# Engineering a nanobody against a RelE/ParE family toxin

The target is a type II toxin-antitoxin system RelE/ParE family toxin from Flavobacteriales: MFEINILLRAELEVDEIAEYYESLSNGLGTKFFNEYQKYVDTLNTFPFFEEKYNIVRTLSLKKFPYTIHFTVDEINKIVTVYAVTSNYQNPNTTRIKL

The starting binder is a nanobody of 126 residues: EVQLVESGGGLVQPGGSLRLSCAASGRTSSIYTMAWFRQAPGQEREFVAGIGRSGRIKLYADSVRGRFTNSRDNSKNTLYLQMNSLRAEDTAVYYCAASTSKSGYLMHRAERYDYWGQGTLVTVSS

Backbone model:
């Protein structure tokens, strides 16, 4: 089991995305939160998704066009969530630098 | 109704450590997210650390990440904040907060918390 540490940057990004969706339709922001939470929760037990750049791994949401960026510290059993970015943005502009 | 009582504050030298506790009582089964906020004199209250119901999902303010560790013991209905490498700028009244909302991970927003403790003073000074 892994502890999940969410960086404040990622939390603020999720907040903005949920507010955007809620402005489009009542309850849609909540649906986004639930999908995001479901995928973050899977990192507690299985965080070993492919490293996409440097040591950063990604996990894309199924129902919303967003991708979670995270790293795994296997020794200390810690997942760190760095960012949540739109799938429609250029990868060179959305990739985080550690 | 939920009541929160903080303890463990005090005077400590820079570089020192303190461990804060927040005991919850009443309808504690309704509590989902818990957090620590702090307020220095003349400052707005600021987010310090948040923790999800299971205790596995955590969020820290950038100013404390790596120095503070947030944890909870649901069998005792108690939230802890282990503060290491304390600095003068950590001086503040520390507040425990609890949310009954099942939705969202807006741990850093004070308005999302339904219950608040009275606070415990932490002073970091030579």
């Amino acid at each position: 089991m892994f502890e999940i540490n969410i960086l404040l940057r990622a939390e603020l990004e999720v907040d903005e995305i949920a507010e955007y969706y809620e402005s489009l339709s009542n309850g849609l922001g909540t649906k986004f939160f639930n999908e995001y939470q479901k995928y973050v929760d899977t990192l507690n037990t299985f965080p070993f998704f492919e490293e996409k750049y440097n040591i950063v791994r990604t996990l894309s949401l199924k129902k919303f066009p967003y991708t979670i960026h995270f790293t795994v510290d296997e020794i200390n059993k810690i997942v760190t969530v760095y960012a949540v970015t739109s799938n429609y943005q250029n990868p060179n502009t959305t990739r985080i630098k550690l | 109704e939920v009541q929160l009582v903080e303890s463990g504050g005090g005077l400590v030298q820079p570089g020192g450590s303190l461990r804060l506790s927040c005991a919850a009582s009443g309808r504690t089964s309704s509590i989902y997210t818990m957090a620590w906020f702090r307020q220095a004199p003349g400052q707005e209250r600021e987010f310090v650390a948040g923790i999800g119901r299971s205790g596995r999902i955590k969020l820290y303010a950038d100013s404390v990440r790596g120095r503070f560790t947030n944890s909870r013991d649901n069998s005792k209905n108690t939230l802890y904040l282990q503060m290491n490498s304390l600095r003068a700028e950590d001086t503040a009244v520390y507040y425990c907060a609890a949310s009954t909302s099942k939705s969202g991970y807006l741990m850093h927003r004070a308005e999302r918390y339904d219950y608040w403790g009275q606070g415990t003073l932490v002073t970091v000074s030579s």

Residues are numbered sequentially along each chain, without an antibody numbering scheme. All structures and outcomes here are computed predictions, and none has been tested experimentally.

The site combines a strand near the target's N-terminus with a neighbouring helical face. In the binder's CDR2 loop, R56 and K58 form backbone hydrogen bonds along the strand at target I4 and I6. Binder K58 also makes a salt bridge with target E3, while L59 lies against target I6, L8 and E11. CDR3 covers the helices, with Y105 at target Y36 and Q37, L106 at target D15 and F33, and R109 paired with target D15 and E19.

## The strand edge and adjoining helices

The first variant carries R56M/Y105F/H108S, and predicted binding rises. Binder M56 keeps the backbone bond to target I4 and extends its packing from target M1 to F2 and E3, as a flexible, uncharged side chain readily can. Lacking the tyrosine hydroxyl, binder F105 moves from target Y36 and Q37 to D15 and F33. Binder S108 trades histidine's packing against target L8, E11 and L12 for hydrogen bonds to E11. No single mutation can be credited, and all three pass into the current lead.

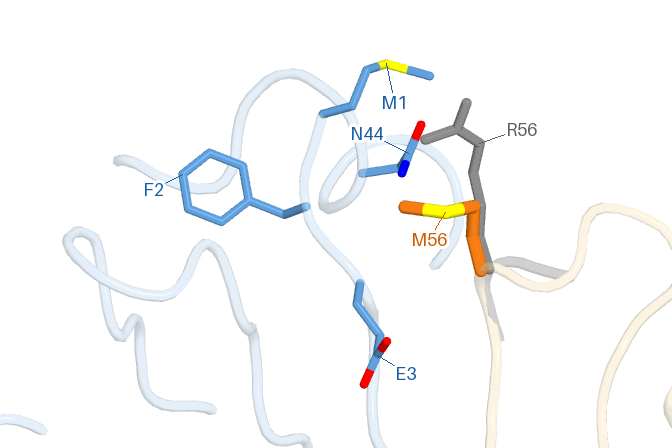
R56M near target M1, F2, E3 and N44, with the old side chain gray, the new one orange and target residues blue. In every panel, a dashed line is a polar contact in that particular model; the text follows the consensus of the predictions, so the two can differ.

Once K58I/F105V is in the sequence, predicted affinity is far lower. Isoleucine cannot reproduce the salt bridge to target E3, and valine offers less surface than the ring lying against target D15 and F33. The variant has no reliable placement on the target, so either loss remains a possible cause.

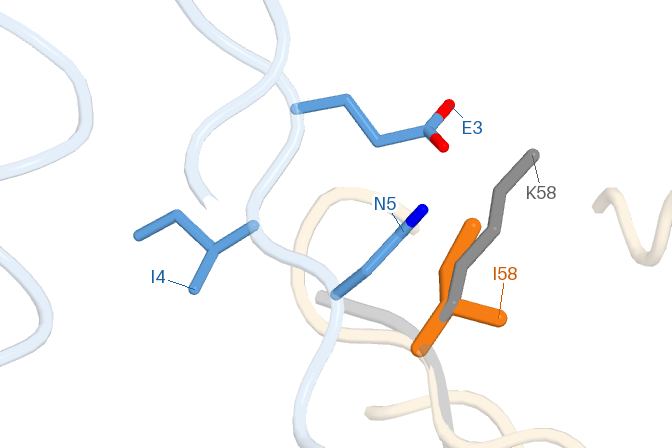
K58I beside target E3, I4 and N5.

For L59P, the prediction is that binding is sharply down. The leucine rests against target I6, L8 and E11, whereas the proline variant finds no convincing binding mode. Proline lacks a backbone NH and restricts the chain's geometry, so it may disturb the adjacent strand pairing as well as remove packing.

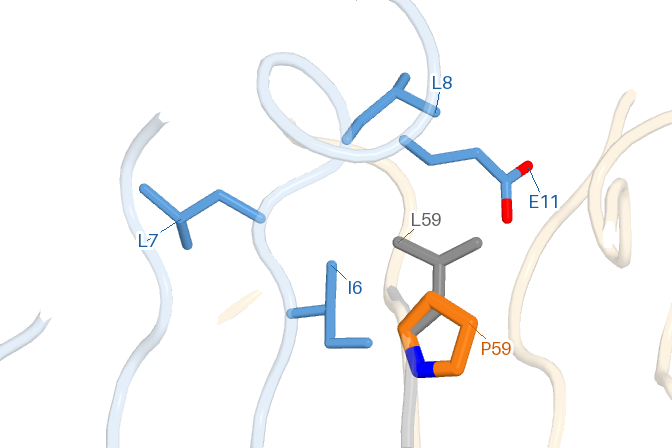
L59P, overlaid on the earlier design's pose, with target I6, L7, L8 and E11.

## The surface around target F33 and its neighbours

With L106M installed, the nanobody is expected to bind about equally well. Leucine in the current lead touches target D15, and methionine also reaches target E11, V14 and F33. The wider contact brings no evident benefit, perhaps because ordering a flexible chain has a cost. L106 stays.

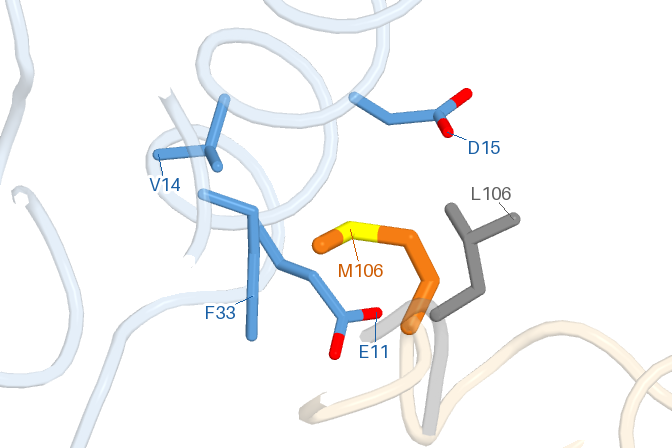
L106M among target E11, V14, D15 and F33.

F105V is next tried alone, and modelled binding holds steady. Valine gives up target D15 but keeps F33 and meets Y36. Meanwhile, binder G104 gains a backbone hydrogen bond to target Q37 and binder L106 reaches target F33, which may compensate for the missing ring. The current lead keeps F105, but this tolerance points to K58I as the main liability in K58I/F105V.

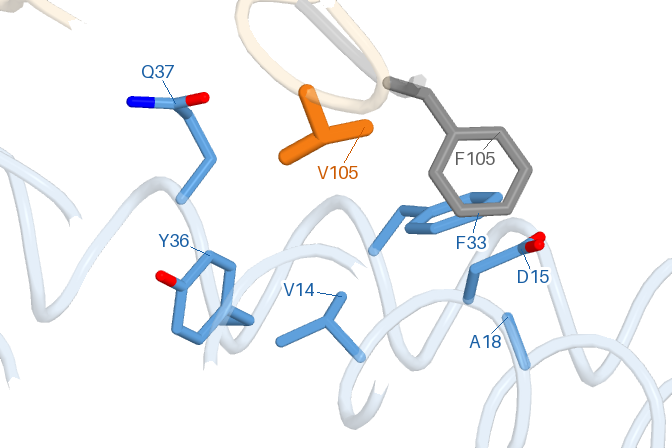
F105V with target D15, A18, F33, Y36 and Q37.

Once K58Y/L59M/S103D is introduced, computed affinity is much lower. Binder Y58 preserves the backbone pairing and lies along target E3, I4 and N5, but a neutral hydrogen bond replaces the salt bridge to E3. Binder M59 keeps leucine's partners, and position 103 merely grazes target Q37 instead of F33. Removing a positive charge and adding a negative one near an acidic site could explain the decline, although the mutations are not separated.

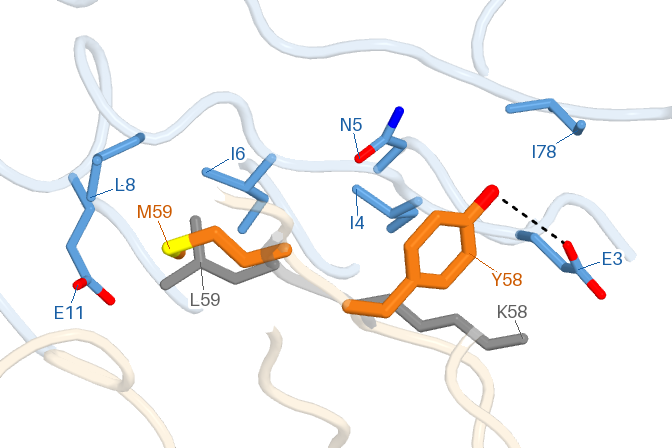
K58Y and L59M along target E3, I4, N5, I6, L8 and E11.

The forecast for S103L/F105Y/S108R is a steep fall in binding. In the current lead, S103 brushes target F33, F105 sits against target D15 and F33, and S108 hydrogen-bonds to target E11. Every replacement is larger, so crowding is plausible, but there is no dependable complex in which to check it.

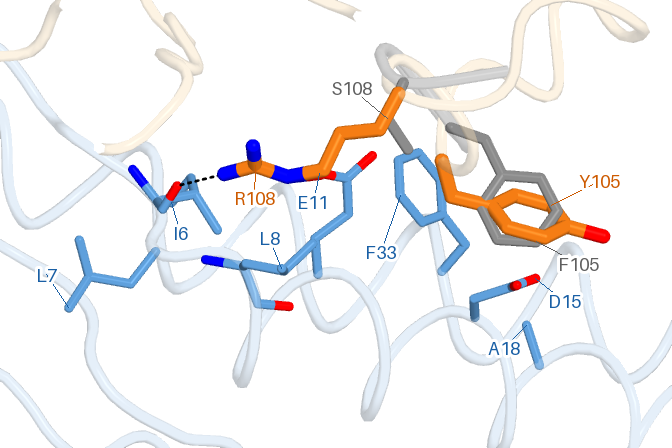
F105Y and S108R near target L8, E11, D15, A18 and F33.

## The flanks of the site

With G104R installed, the nanobody is predicted to be a better binder. Glycine scarcely reaches target F33, whereas arginine packs against target Q37, makes a backbone hydrogen bond to it and forms a salt bridge with target D41. The gain belongs to this mutation, probably because a long cationic side chain can reach a previously unused carboxylate. It comes even though binder I57 loses target I6 and binder S108 loses a hydrogen bond to target E11. G104R joins the current lead.

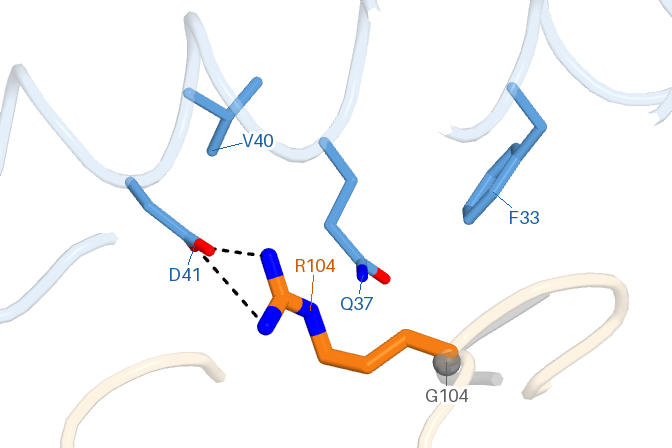
G104R with target F33, Q37, V40 and D41.

The next variant carries I57P/F105L/L106I, and predicted binding drops steeply. Binder P57 adds target I6 to its contact with I4, and I106 adds target E11 to D15. However, L105 has no stable partner where phenylalanine covered target D15, A18 and F33. Binder M56 also loses target M1 and F2 and its backbone bond to I4, suggesting that proline distorts the strand. Small gains elsewhere, including a salt bridge from binder R109 to target D15, apparently cannot compensate.

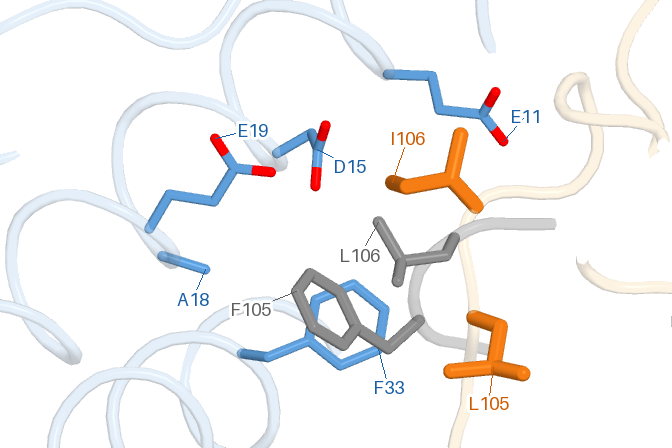
L106I and F105L beside target E11, D15, A18, E19 and F33.

Once M56S/F105L/S108W is in place, expected affinity is lower. Binder S56 retains the backbone bond to target I4 but loses the packing along target M1, F2 and E3, and L105 keeps only target F33. Binder W108 improves on serine's glancing contacts, lying against target L8 and L12 and hydrogen-bonding to D15. The losses at 56 and 105 may outweigh that addition.

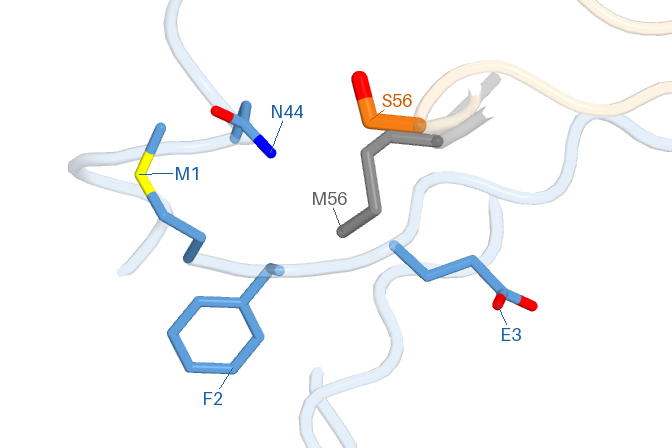
M56S near target M1, F2, E3 and N44.

For K58Q/K102L, computed binding is far down, and no trustworthy pose emerges. Binder K102 only skims target Q37, while K58 supplies the charge that pairs with target E3, making neutral glutamine the likelier cause. Isoleucine, tyrosine and glutamine at 58 all accompany large declines, though always alongside other mutations.

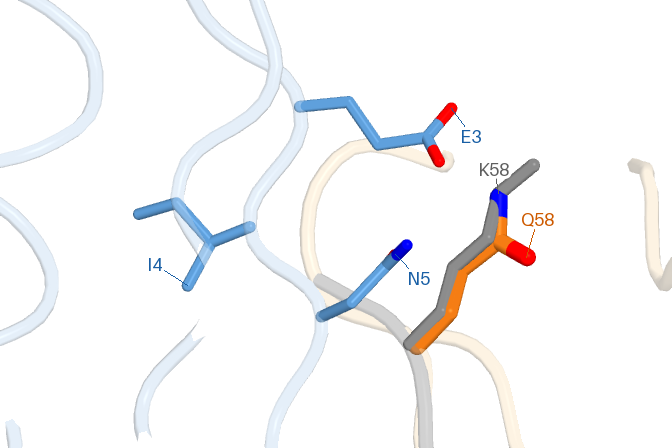
K58Q, overlaid on the earlier design's pose, with target E3, I4 and N5.

## The patches at target L8 and D15

With L59I/K102E installed, the design is modelled as a stronger binder and becomes the current lead. Binder I59 touches target I6, L8 and E11 just as leucine does, and position 102 remains only marginally in contact with target Q37. The gains appear elsewhere: framework residue F47 of the binder meets target L8, and binder L106 forms a backbone hydrogen bond to target D15. A subtle reseating is possible, but the mutated residues' own contacts do not explain the improvement.

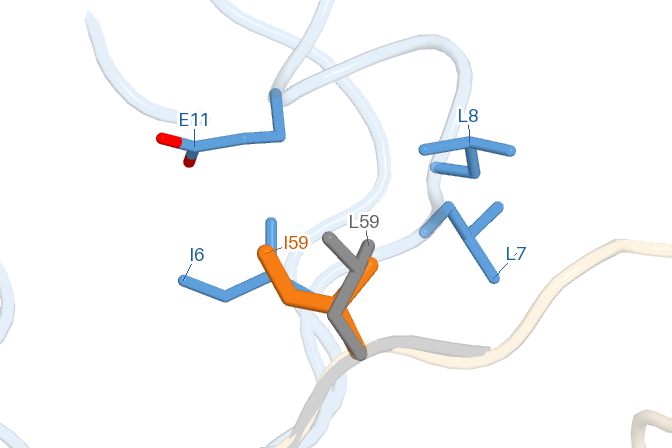
L59I beside target I6, L7, L8 and E11.

F105Y is tried by itself, and predicted binding stays level. The ring still covers target D15, A18 and F33, and tyrosine adds a hydrogen bond to D15. Binder L106 and S108 gain contacts with target E11, but others disappear, including that between binder F47 and target L8. The exchange appears even, and F105 stays. Tyrosine alone therefore seems unlikely to account for the earlier S103L/F105Y/S108R result.

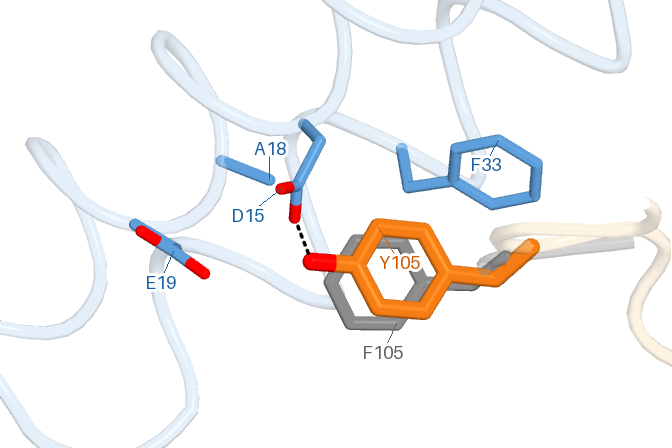
F105Y with target D15, A18, E19 and F33.

Once M56L/I57M/I59K is in the sequence, modelled affinity is far lower, and the binder cannot be placed with confidence. The original residues line the target from M1 through I4 and at I6, L8 and E11. A lysine charge beside the nonpolar target I6 and L8 is a reasonable suspect, though the other mutations may contribute.

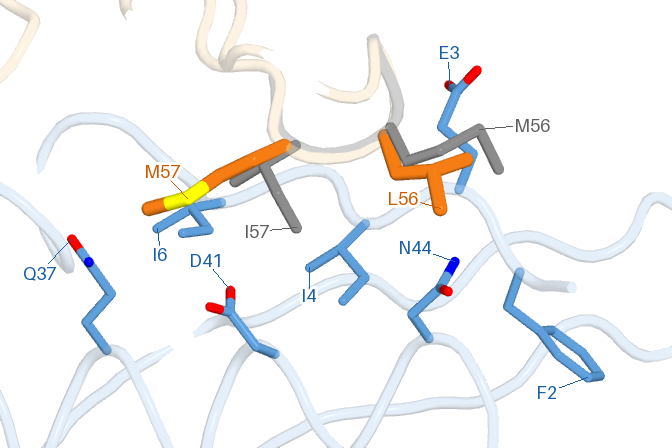
M56L and I57M, overlaid on the earlier design's pose, near target F2, E3, I4 and I6.

For the reversion E102K, the prediction is that binding is flat. Either side chain hardly touches target Q37, and losing the backbone bond from binder L106 to target D15 has little apparent cost. The current lead keeps E102, but indifference to this charge reversal suggests that L59I supplies the gain in L59I/K102E.

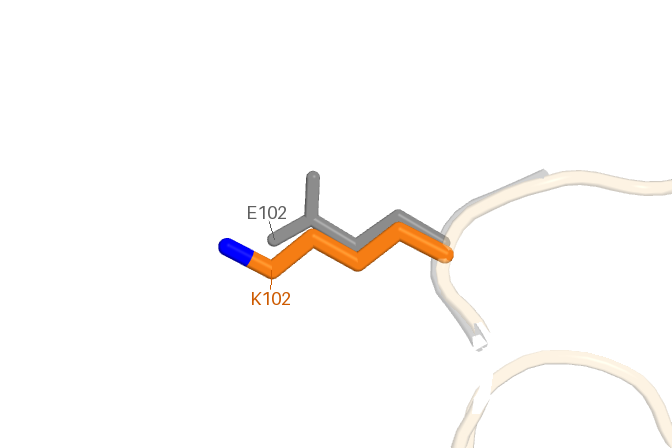
E102K, with no target residue near enough to be drawn.

With I59L/R104G/F105P installed, the nanobody is expected to be a much poorer binder. Binder L59 keeps isoleucine's partners and adds target L7, but neither G104 nor P105 holds a lasting contact. The salt bridge to target D41 and the ring's packing at target D15, A18 and F33 are gone. The binder also shifts, separating its F47 from target L8 and its R109 from target E19. Undoing earlier gains while constraining CDR3 with proline probably compounds the damage.

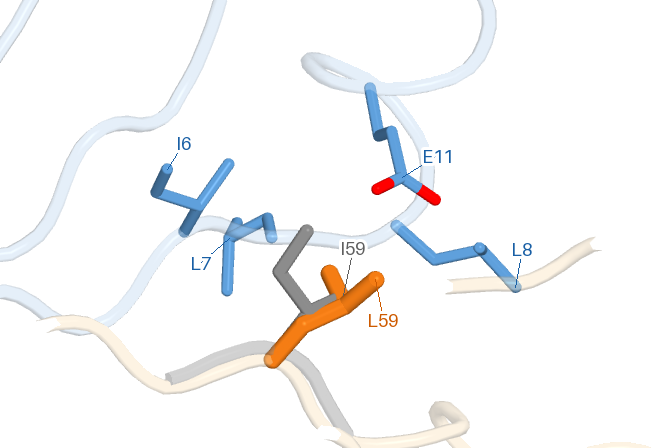
I59L near target I6, L7, L8 and E11.

F105L/S108H is tried, and computed binding drops. Binder H108 packs against target L8 and L12, which serine only brushes, but L105 retains just target F33. Binder F47 again loses target L8, and the salt bridge from binder R109 to target E19 breaks. Every variant containing F105L declines, yet none isolates it, and valine is tolerated in an earlier lead, so loss of the ring is not a sufficient explanation.

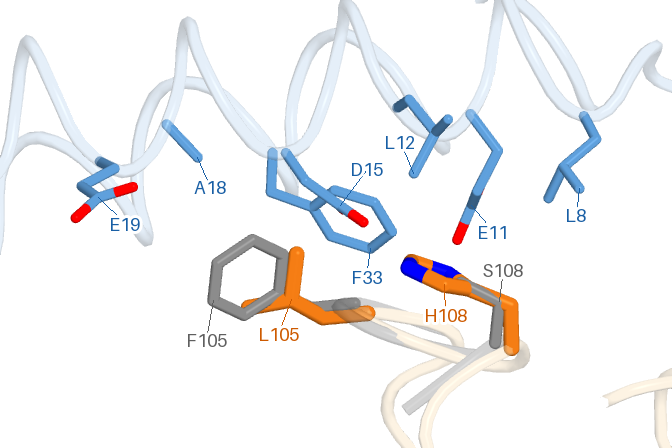
F105L and S108H with target L8, L12, D15, A18, E19 and F33.

## The whole interface

The best design overall carries R56M/L59I/K102E/G104R/Y105F/H108S. Its interface is modelled with confidence, and its predicted binding is far better than that of the starting nanobody.

Its sequence is: EVQLVESGGGLVQPGGSLRLSCAASGRTSSIYTMAWFRQAPGQEREFVAGIGRSGMIKIYADSVRGRFTNSRDNSKNTLYLQMNSLRAEDTAVYYCAASTSESRFLMSRAERYDYWGQGTLVTVSS

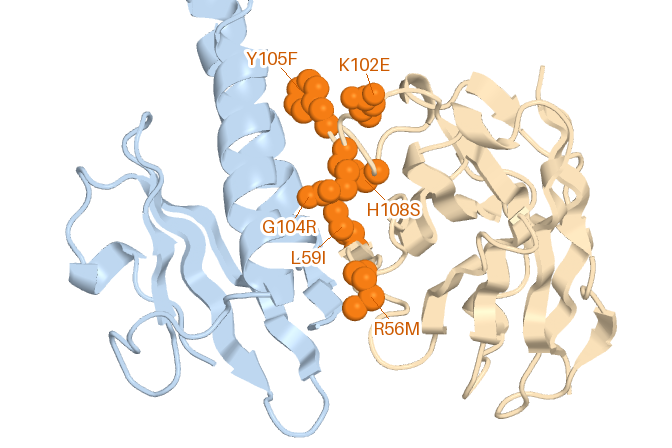
The final complex, with the target pale blue, the binder pale orange and side chains that differ from the start as orange spheres.

Along the target's strand, the predictions favor a CDR2 backbone paired with target I4 and I6. They favor methionine at binder position 56 over target M1, F2 and E3, lysine at 58 opposite target E3, and a branched hydrophobic residue at 59, preferably isoleucine, against target I6 and L8.

On the helices, they favor arginine at binder position 104 to reach target D41, the clearest individual gain, with R109 retained opposite target E19. Position 105 suits a side chain that packs against target F33: phenylalanine, tyrosine or, in an earlier lead, valine. Position 106 accepts leucine or methionine, and 102 accepts either charge.

The predictions argue against proline at binder position 59 and, less directly because other mutations accompany them, against proline at 57 or 105, loss of the charge at 58, lysine at 59, leucine at 105 and bulky residues at 108. Extra contacts alone do not assure better predicted binding. The favored binder keeps the strand paired, covers the nonpolar patches and places positive charges opposite target E3, E19 and D41.